# An antibody Fv against a HicB family antitoxin

The binder covers a surface of helix, strands and loops, rich in acidic side chains, on a type II toxin-antitoxin HicB family antitoxin from Chloroflexota. All structures and binding effects here are predicted by computer rather than measured in a laboratory.

Target sequence: MTQRFAISVALDDYGHLTGSVPALEGCAATGRDMEEMLERLEEEVKLQLTDRGEIDGDIELVGYDIRVV

Starting design: VH: EVQLVESGGDLVKPGGSLKLSCAASGFIFSKYWMSWVRQTPDKRLEWVATIKGDGSDTYYPDTVKGRFTISRDNAKNTLYLQMSSLKSEDTAMYYCTRFLGGSSSPGRILRYWGQGTSVTVSS VL: NIMMTQSPSSLAVSAGEKVTMNCKSSQSLSYGSPPYNNLAWYQQKPGQSPKLLIYWASKRASGVPDRFTGSGSGTDFTLTISSVQTEDLAVYYCHQSDRDYSFTFGGGTKLEIK

Numbering is sequential along each chain. Binder residues are marked VH or VL, and unmarked residues are the target's. Each step is compared with the baseline, the best design so far.

## CDR-H3 and the VL loops

Problem: Are VH proline 106 to serine, VL serine 33 to aspartate and VL arginine 99 to phenylalanine likely to make the binder stickier?

Solution: No, likely far less sticky. Originally these residues touch target Ala28, Val69 and Tyr14, respectively, and VL Arg99 forms a salt bridge with Asp12. Phenylalanine cannot pair with that charge, but without a reliable modelled complex the cause stays open.

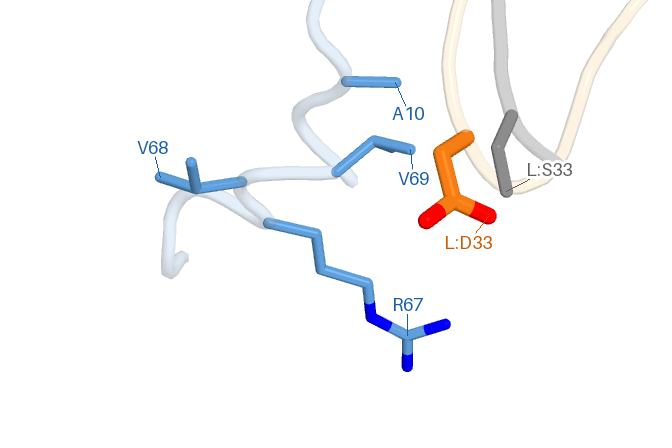
VL serine 33 to aspartate (old side chain gray, new orange) near target Ala10, Arg67 and Val69 (blue). Only one of the repeated predictions is pictured each time, with dashes for its possible hydrogen bonds; a bond that most other predictions lack is treated as absent in the text.

Problem: Is complex formation favoured by VH serine 105 to arginine and VL arginine 99 to tyrosine?

Solution: It is predicted to be strongly disfavoured, with no dependable placement. VH Ser105 grazes target Gly26, Ala28 and Glu44, where arginine may not fit, and tyrosine cannot keep the Asp12 salt bridge.

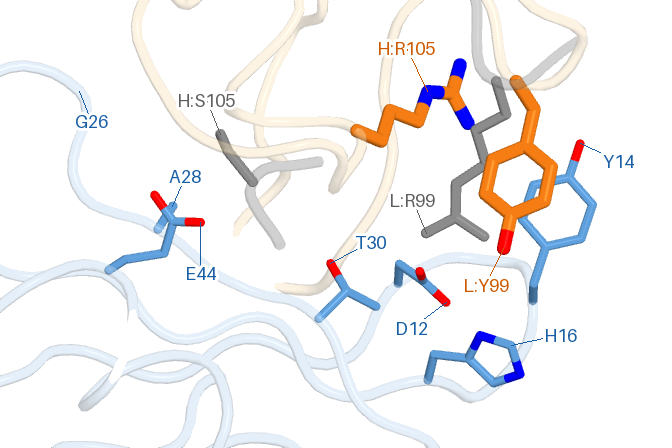
VH serine 105 to arginine and VL arginine 99 to tyrosine, overlaid near target Asp12, Tyr14, Ala28 and Glu44.

Problem: What do VH leucine 100 to tyrosine, VH serine 104 to asparagine and VL tryptophan 56 to leucine do to the interaction?

Solution: They are predicted to loosen it greatly, leaving the new contacts uncertain. In the baseline, VH Leu100 rests on target Glu25 and Gly26, VH Ser104 on Arg40 and Glu44, and VL Trp56 on Gly26 and Ala28. Reshaping all three may spoil a close fit.

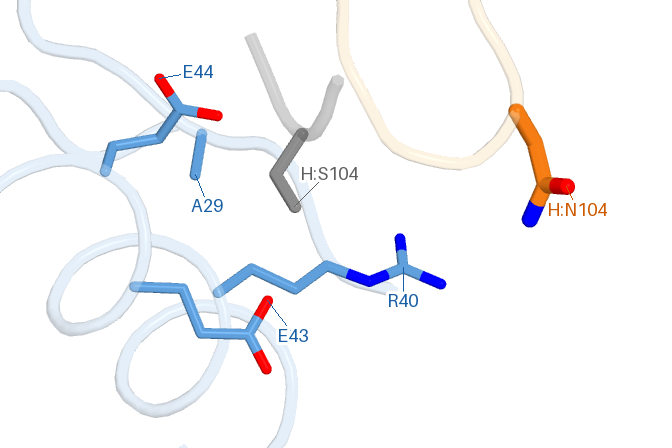
VH serine 104 to asparagine, overlaid near target Arg40, Glu43 and Glu44.

Problem: Are VH leucine 100 to isoleucine, VL serine 62 to valine and VL arginine 99 to serine likely to make the binder stickier?

Solution: No, likely much less sticky, and no convincing complex emerges. The first two positions meet target Glu25, VL Ser62 through a backbone hydrogen bond. Branching near the backbone could disturb them, while the charge facing Asp12 disappears.

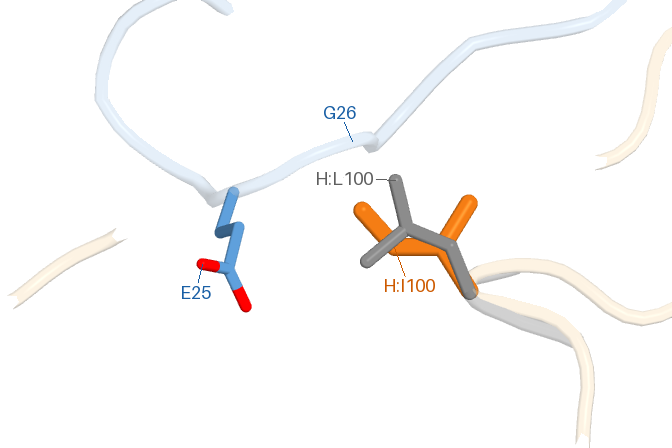
VH leucine 100 to isoleucine, overlaid near target Glu25 and Gly26.

Problem: Do VH serine 105 to aspartate, VL serine 33 to threonine and VL arginine 99 to glycine favour complex formation?

Solution: They strongly disfavour it in the prediction, which finds no trustworthy arrangement. Aspartate may repel target Glu44, and glycine leaves nothing to reach Asp12. Threonine only adds a methyl group near Val69.

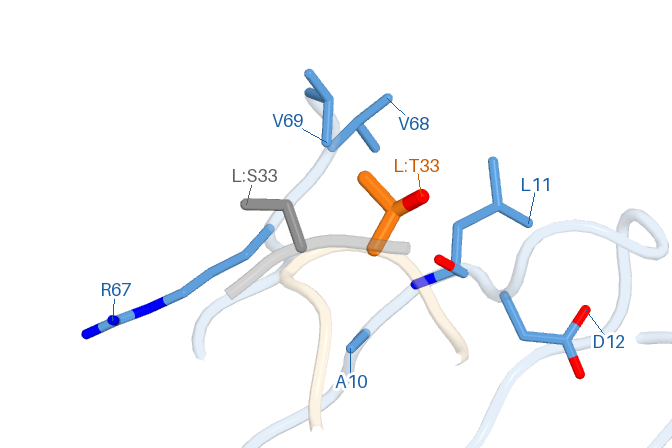
VL serine 33 to threonine, overlaid near target Ala10, Asp12 and Val69.

Problem: How do VH leucine 100 to arginine, VH serine 104 to leucine and VH serine 105 to phenylalanine affect the interaction?

Solution: They are expected to loosen it sharply, and the binder's position becomes uncertain. These CDR-H3 residues lie against the target's Glu25 loop and Glu44 helix, where larger side chains may crowd the fit.

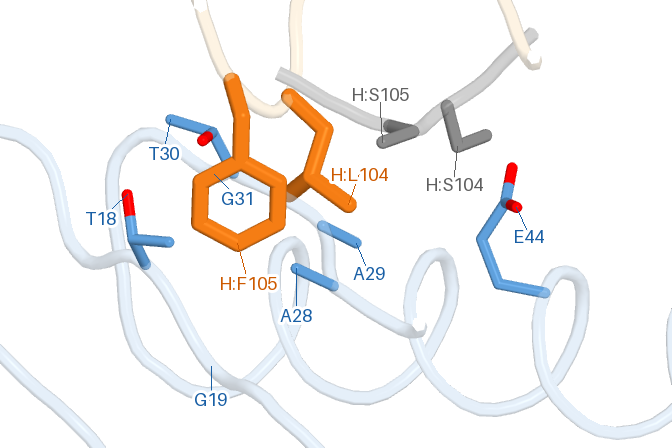
VH serine 104 to leucine and serine 105 to phenylalanine, overlaid near target Ala28, Thr30 and Glu44.

## CDR-L1, the target's strands and the Glu25 loop

Problem: Are VH serine 103 to histidine, VL proline 35 to glutamate and VL tyrosine 36 to phenylalanine likely to make the binder stickier?

Solution: Yes, likely stickier, and this becomes the baseline. Neither CDR-L1 position had a steady contact. Now VL Glu35 forms a salt bridge with target Arg67, and VL Phe36, lacking tyrosine's hydroxyl, lies against Thr18 and Ser20. VH residue 103 loses its backbone hydrogen bond to Glu44. The new strand contacts may outweigh that loss, though no change is isolated.

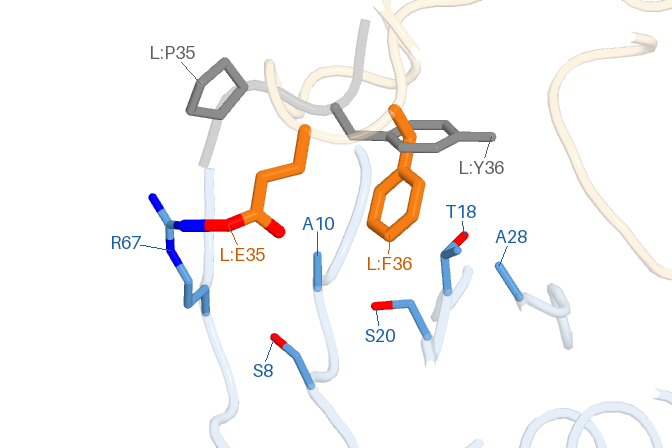
VL proline 35 to glutamate and tyrosine 36 to phenylalanine near target Thr18, Ser20 and Arg67.

Problem: Is complex formation favoured by VH leucine 100 to tyrosine, VL serine 33 to tyrosine and VL glutamate 35 to aspartate?

Solution: It is predicted to be heavily disfavoured. VH Tyr100 adds a hydrogen bond to target Glu25, and VL Tyr33 spreads over Ala10, Arg67 and Val69. However, the shorter VL Asp35 loses Arg67, and VH Arg111 no longer nestles against Glu25. The added rings may displace useful contacts.

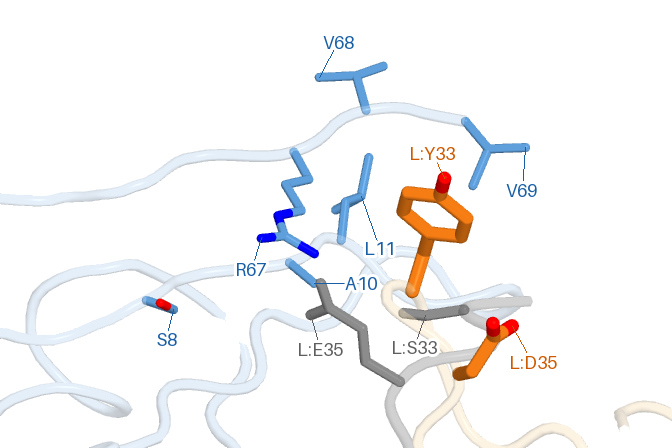
VL serine 33 to tyrosine and glutamate 35 to aspartate near target Ala10, Arg67 and Val69.

Problem: What do VL glycine 32 to proline, VL phenylalanine 36 to methionine and VL tyrosine 55 to leucine do to the interaction?

Solution: They loosen it in the prediction. VL Pro32 reaches target Thr18, VL Met36 adds Ala28, and CDR-H3 gains contacts with Glu43 and Glu44. But framework residue VL Leu55 only brushes Gly26, giving up tyrosine's packing and its hydrogen bond to that backbone, a plausible cost.

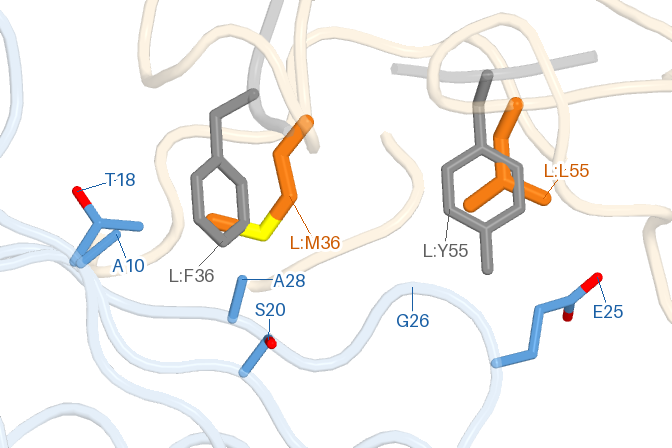
VL phenylalanine 36 to methionine and tyrosine 55 to leucine near target Thr18, Ser20, Glu25 and Gly26.

Problem: Are VH glycine 26 to serine and VL serine 33 to threonine likely to make the binder stickier?

Solution: No, likely about unchanged, so the baseline stays. VH residue 26 still only skims target Asp51. VL Thr33 settles against Asp12 and Val69, while VL Glu35 packs less on Arg67. These edge positions seem to tolerate small changes.

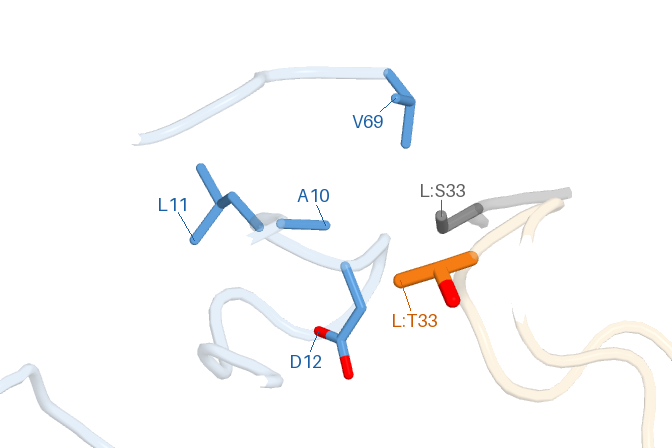
VL serine 33 to threonine near target Ala10, Asp12 and Val69.

Problem: Do VL tyrosine 31 to arginine, VL phenylalanine 36 to valine and VL tyrosine 55 to glutamine favour complex formation?

Solution: They are predicted to disfavour it strongly, with no credible complex. VL Tyr31 hardly meets target Asp12, but the other two rings cover Thr18, Ser20, Glu25 and Gly26. Smaller replacements probably cannot match that coverage.

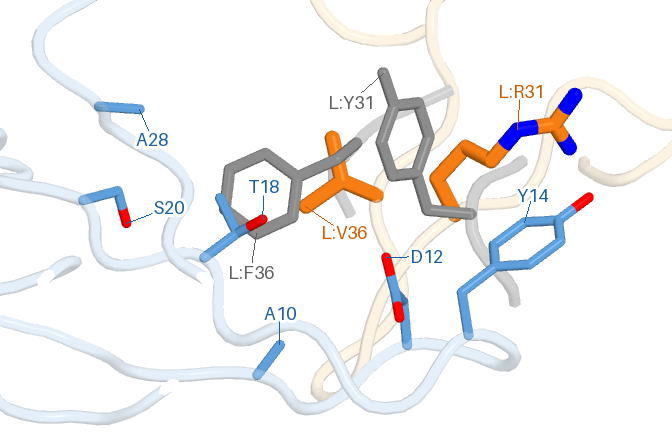
VL tyrosine 31 to arginine and phenylalanine 36 to valine, overlaid near target Asp12, Thr18 and Ser20.

Problem: How do VH leucine 100 to lysine, VL serine 62 to proline and VL arginine 99 to glutamate affect the interaction?

Solution: They are expected to loosen it severely, leaving the binding mode unresolved. Lysine may fit target Glu25 and Gly26 less well than leucine, and proline has no backbone NH to offer Glu25. VL Arg99 only grazes Tyr14 in this baseline, but glutamate could repel Asp12.

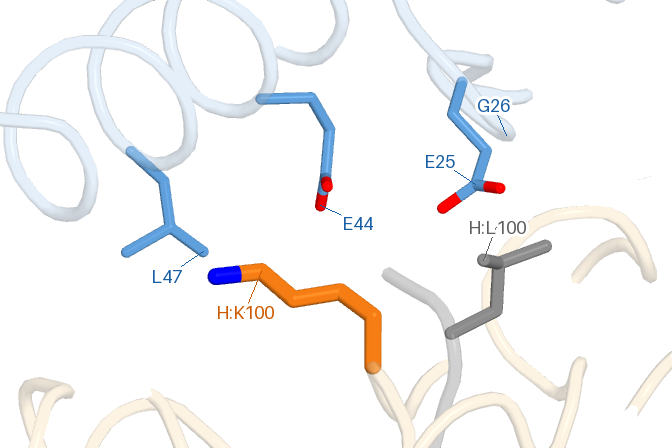
VH leucine 100 to lysine, overlaid near target Glu25 and Gly26.

## CDR-H1, the target's helix and neighbouring strands

Problem: Are VH isoleucine 28 to histidine and VH tyrosine 112 to phenylalanine likely to make the binder stickier?

Solution: No, likely much the same. VH His28 adds a hydrogen bond to target Asp51 and keeps Thr50 but loses Leu47, perhaps an even trade. VH residue 112, in CDR-H3, gives up only a faint contact with Glu25.

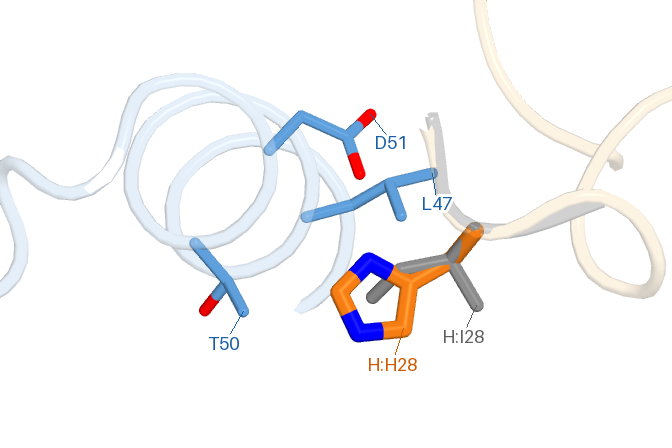
VH isoleucine 28 to histidine near target Leu47, Thr50 and Asp51.

Problem: Is complex formation favoured by VH serine 105 to asparagine, VL phenylalanine 36 to leucine and VL tyrosine 55 to asparagine?

Solution: It is predicted to be strongly disfavoured, and no reliable fit appears. The rings on target Thr18 and Gly26 are removed while the side chain near Ala28 and Glu44 grows. Lost packing and crowding are both plausible.

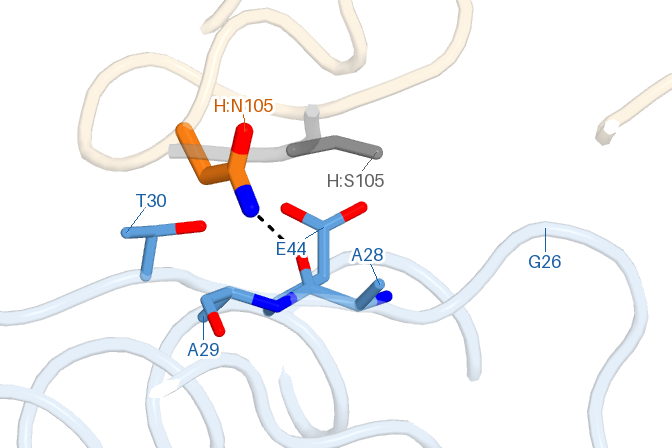
VH serine 105 to asparagine near target Gly26, Ala28 and Glu44.

Problem: What do VL glycine 32 to tyrosine and VL glutamate 35 to serine do to the interaction?

Solution: Nothing notable; it is predicted to hold, and the baseline stays. VL Tyr32 just brushes target Asp12, while VL Ser35 loses the Arg67 salt bridge. That bridge therefore looks dispensable, at least in this pairing.

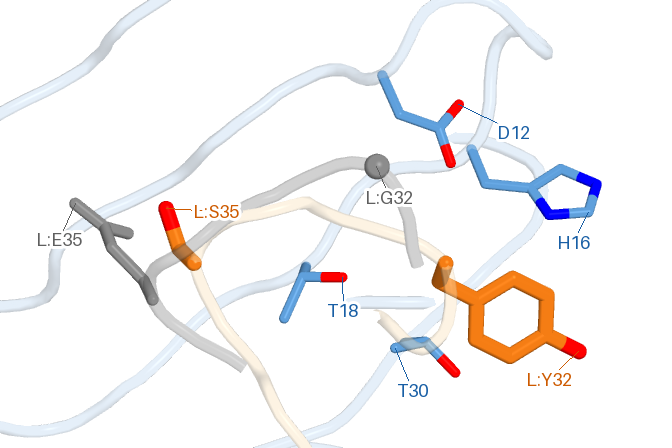
VL glycine 32 to tyrosine and glutamate 35 to serine near target Asp12, His16 and Thr18.

Problem: Are VH isoleucine 28 to threonine and VH tryptophan 33 to tyrosine likely to make the binder stickier?

Solution: Yes, likely stickier, and both changes enter the baseline. VH Thr28 keeps the backbone hydrogen bond to target Asp51 and trades packing on Leu47 and Thr50 for a second bond, as suits a hydroxyl beside a carboxylate. VH residue 33 makes no steady contact either way, and VL Glu35 packs less on Arg67. Histidine also bonded to Asp51 without a gain, so contacts alone do not explain the result.

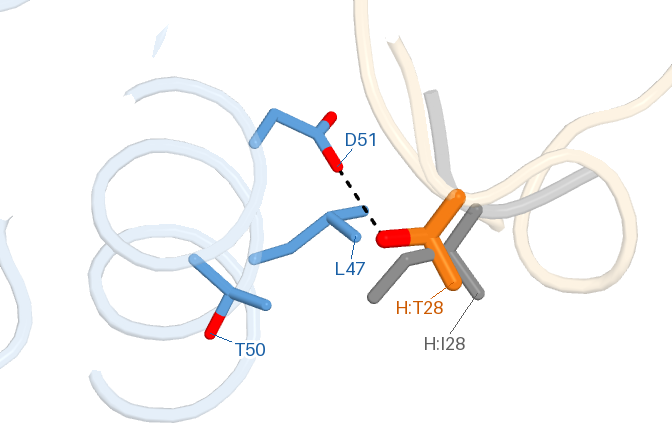
VH isoleucine 28 to threonine near target Leu47, Thr50 and Asp51.

Problem: Do VH proline 106 to leucine and VL phenylalanine 36 to histidine favour complex formation?

Solution: They disfavour it in the prediction. VH Leu106 keeps target Ala28 but loses Ala29, VL His36 keeps Thr18 but loses Ser20, and VH Ser104 slips off Arg40. A more flexible loop and a smaller, polar ring may fit these strands less snugly.

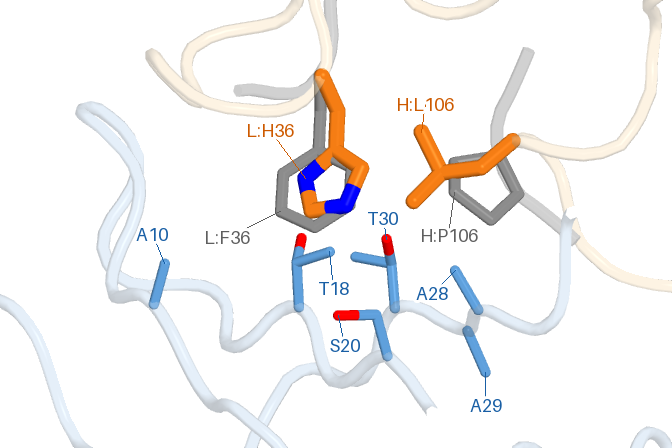
VH proline 106 to leucine and VL phenylalanine 36 to histidine near target Thr18, Ser20, Ala28 and Ala29.

## The whole interface

The best design carries VH Thr28, Tyr33 and His103 with VL Glu35 and Phe36. It is predicted to bind far better than the start, with moderate confidence in the modelled interface.

Final design: VH: EVQLVESGGDLVKPGGSLKLSCAASGFTFSKYYMSWVRQTPDKRLEWVATIKGDGSDTYYPDTVKGRFTISRDNAKNTLYLQMSSLKSEDTAMYYCTRFLGGHSSPGRILRYWGQGTSVTVSS VL: NIMMTQSPSSLAVSAGEKVTMNCKSSQSLSYGSPEFNNLAWYQQKPGQSPKLLIYWASKRASGVPDRFTGSGSGTDFTLTISSVQTEDLAVYYCHQSDRDYSFTFGGGTKLEIK

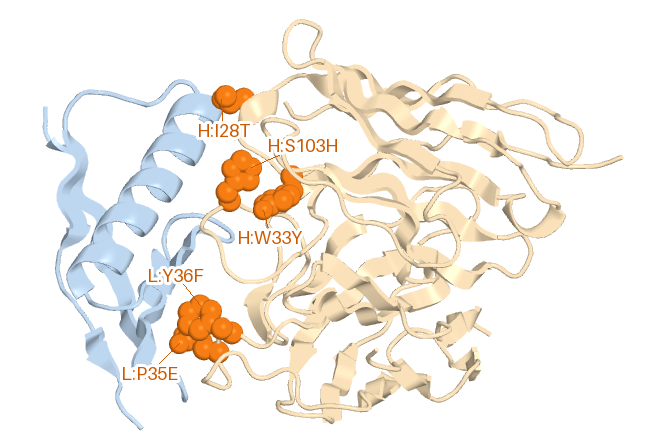
The final complex, target pale blue and binder pale orange, with side chains that differ from the start as orange spheres.

The predictions favour covering the target's Glu25 and Gly26 with VH Leu100 and the rings of VL Tyr55 and Trp56, while VH Arg111 pairs with Glu25. On the helix, they favour small CDR-H3 residues at VH 102, 104 and 105, whose backbone bonds to Glu44, and hydrogen-bond donors at VH 28 and 32 for Asp51. On the strands, they favour VH Pro106 against Ala28 and Ala29 and a nonpolar ring at VL 36 over Thr18 and Ser20. Glutamate at VL 35 reaches Arg67 but seems optional.

The predictions argue against enlarging VH Ser104 or Ser105 and against replacing VH Leu100, VH Pro106, VL Phe36, VL Tyr55 or VL Arg99. These changes always came with others, so the caution applies most firmly to the combinations tried.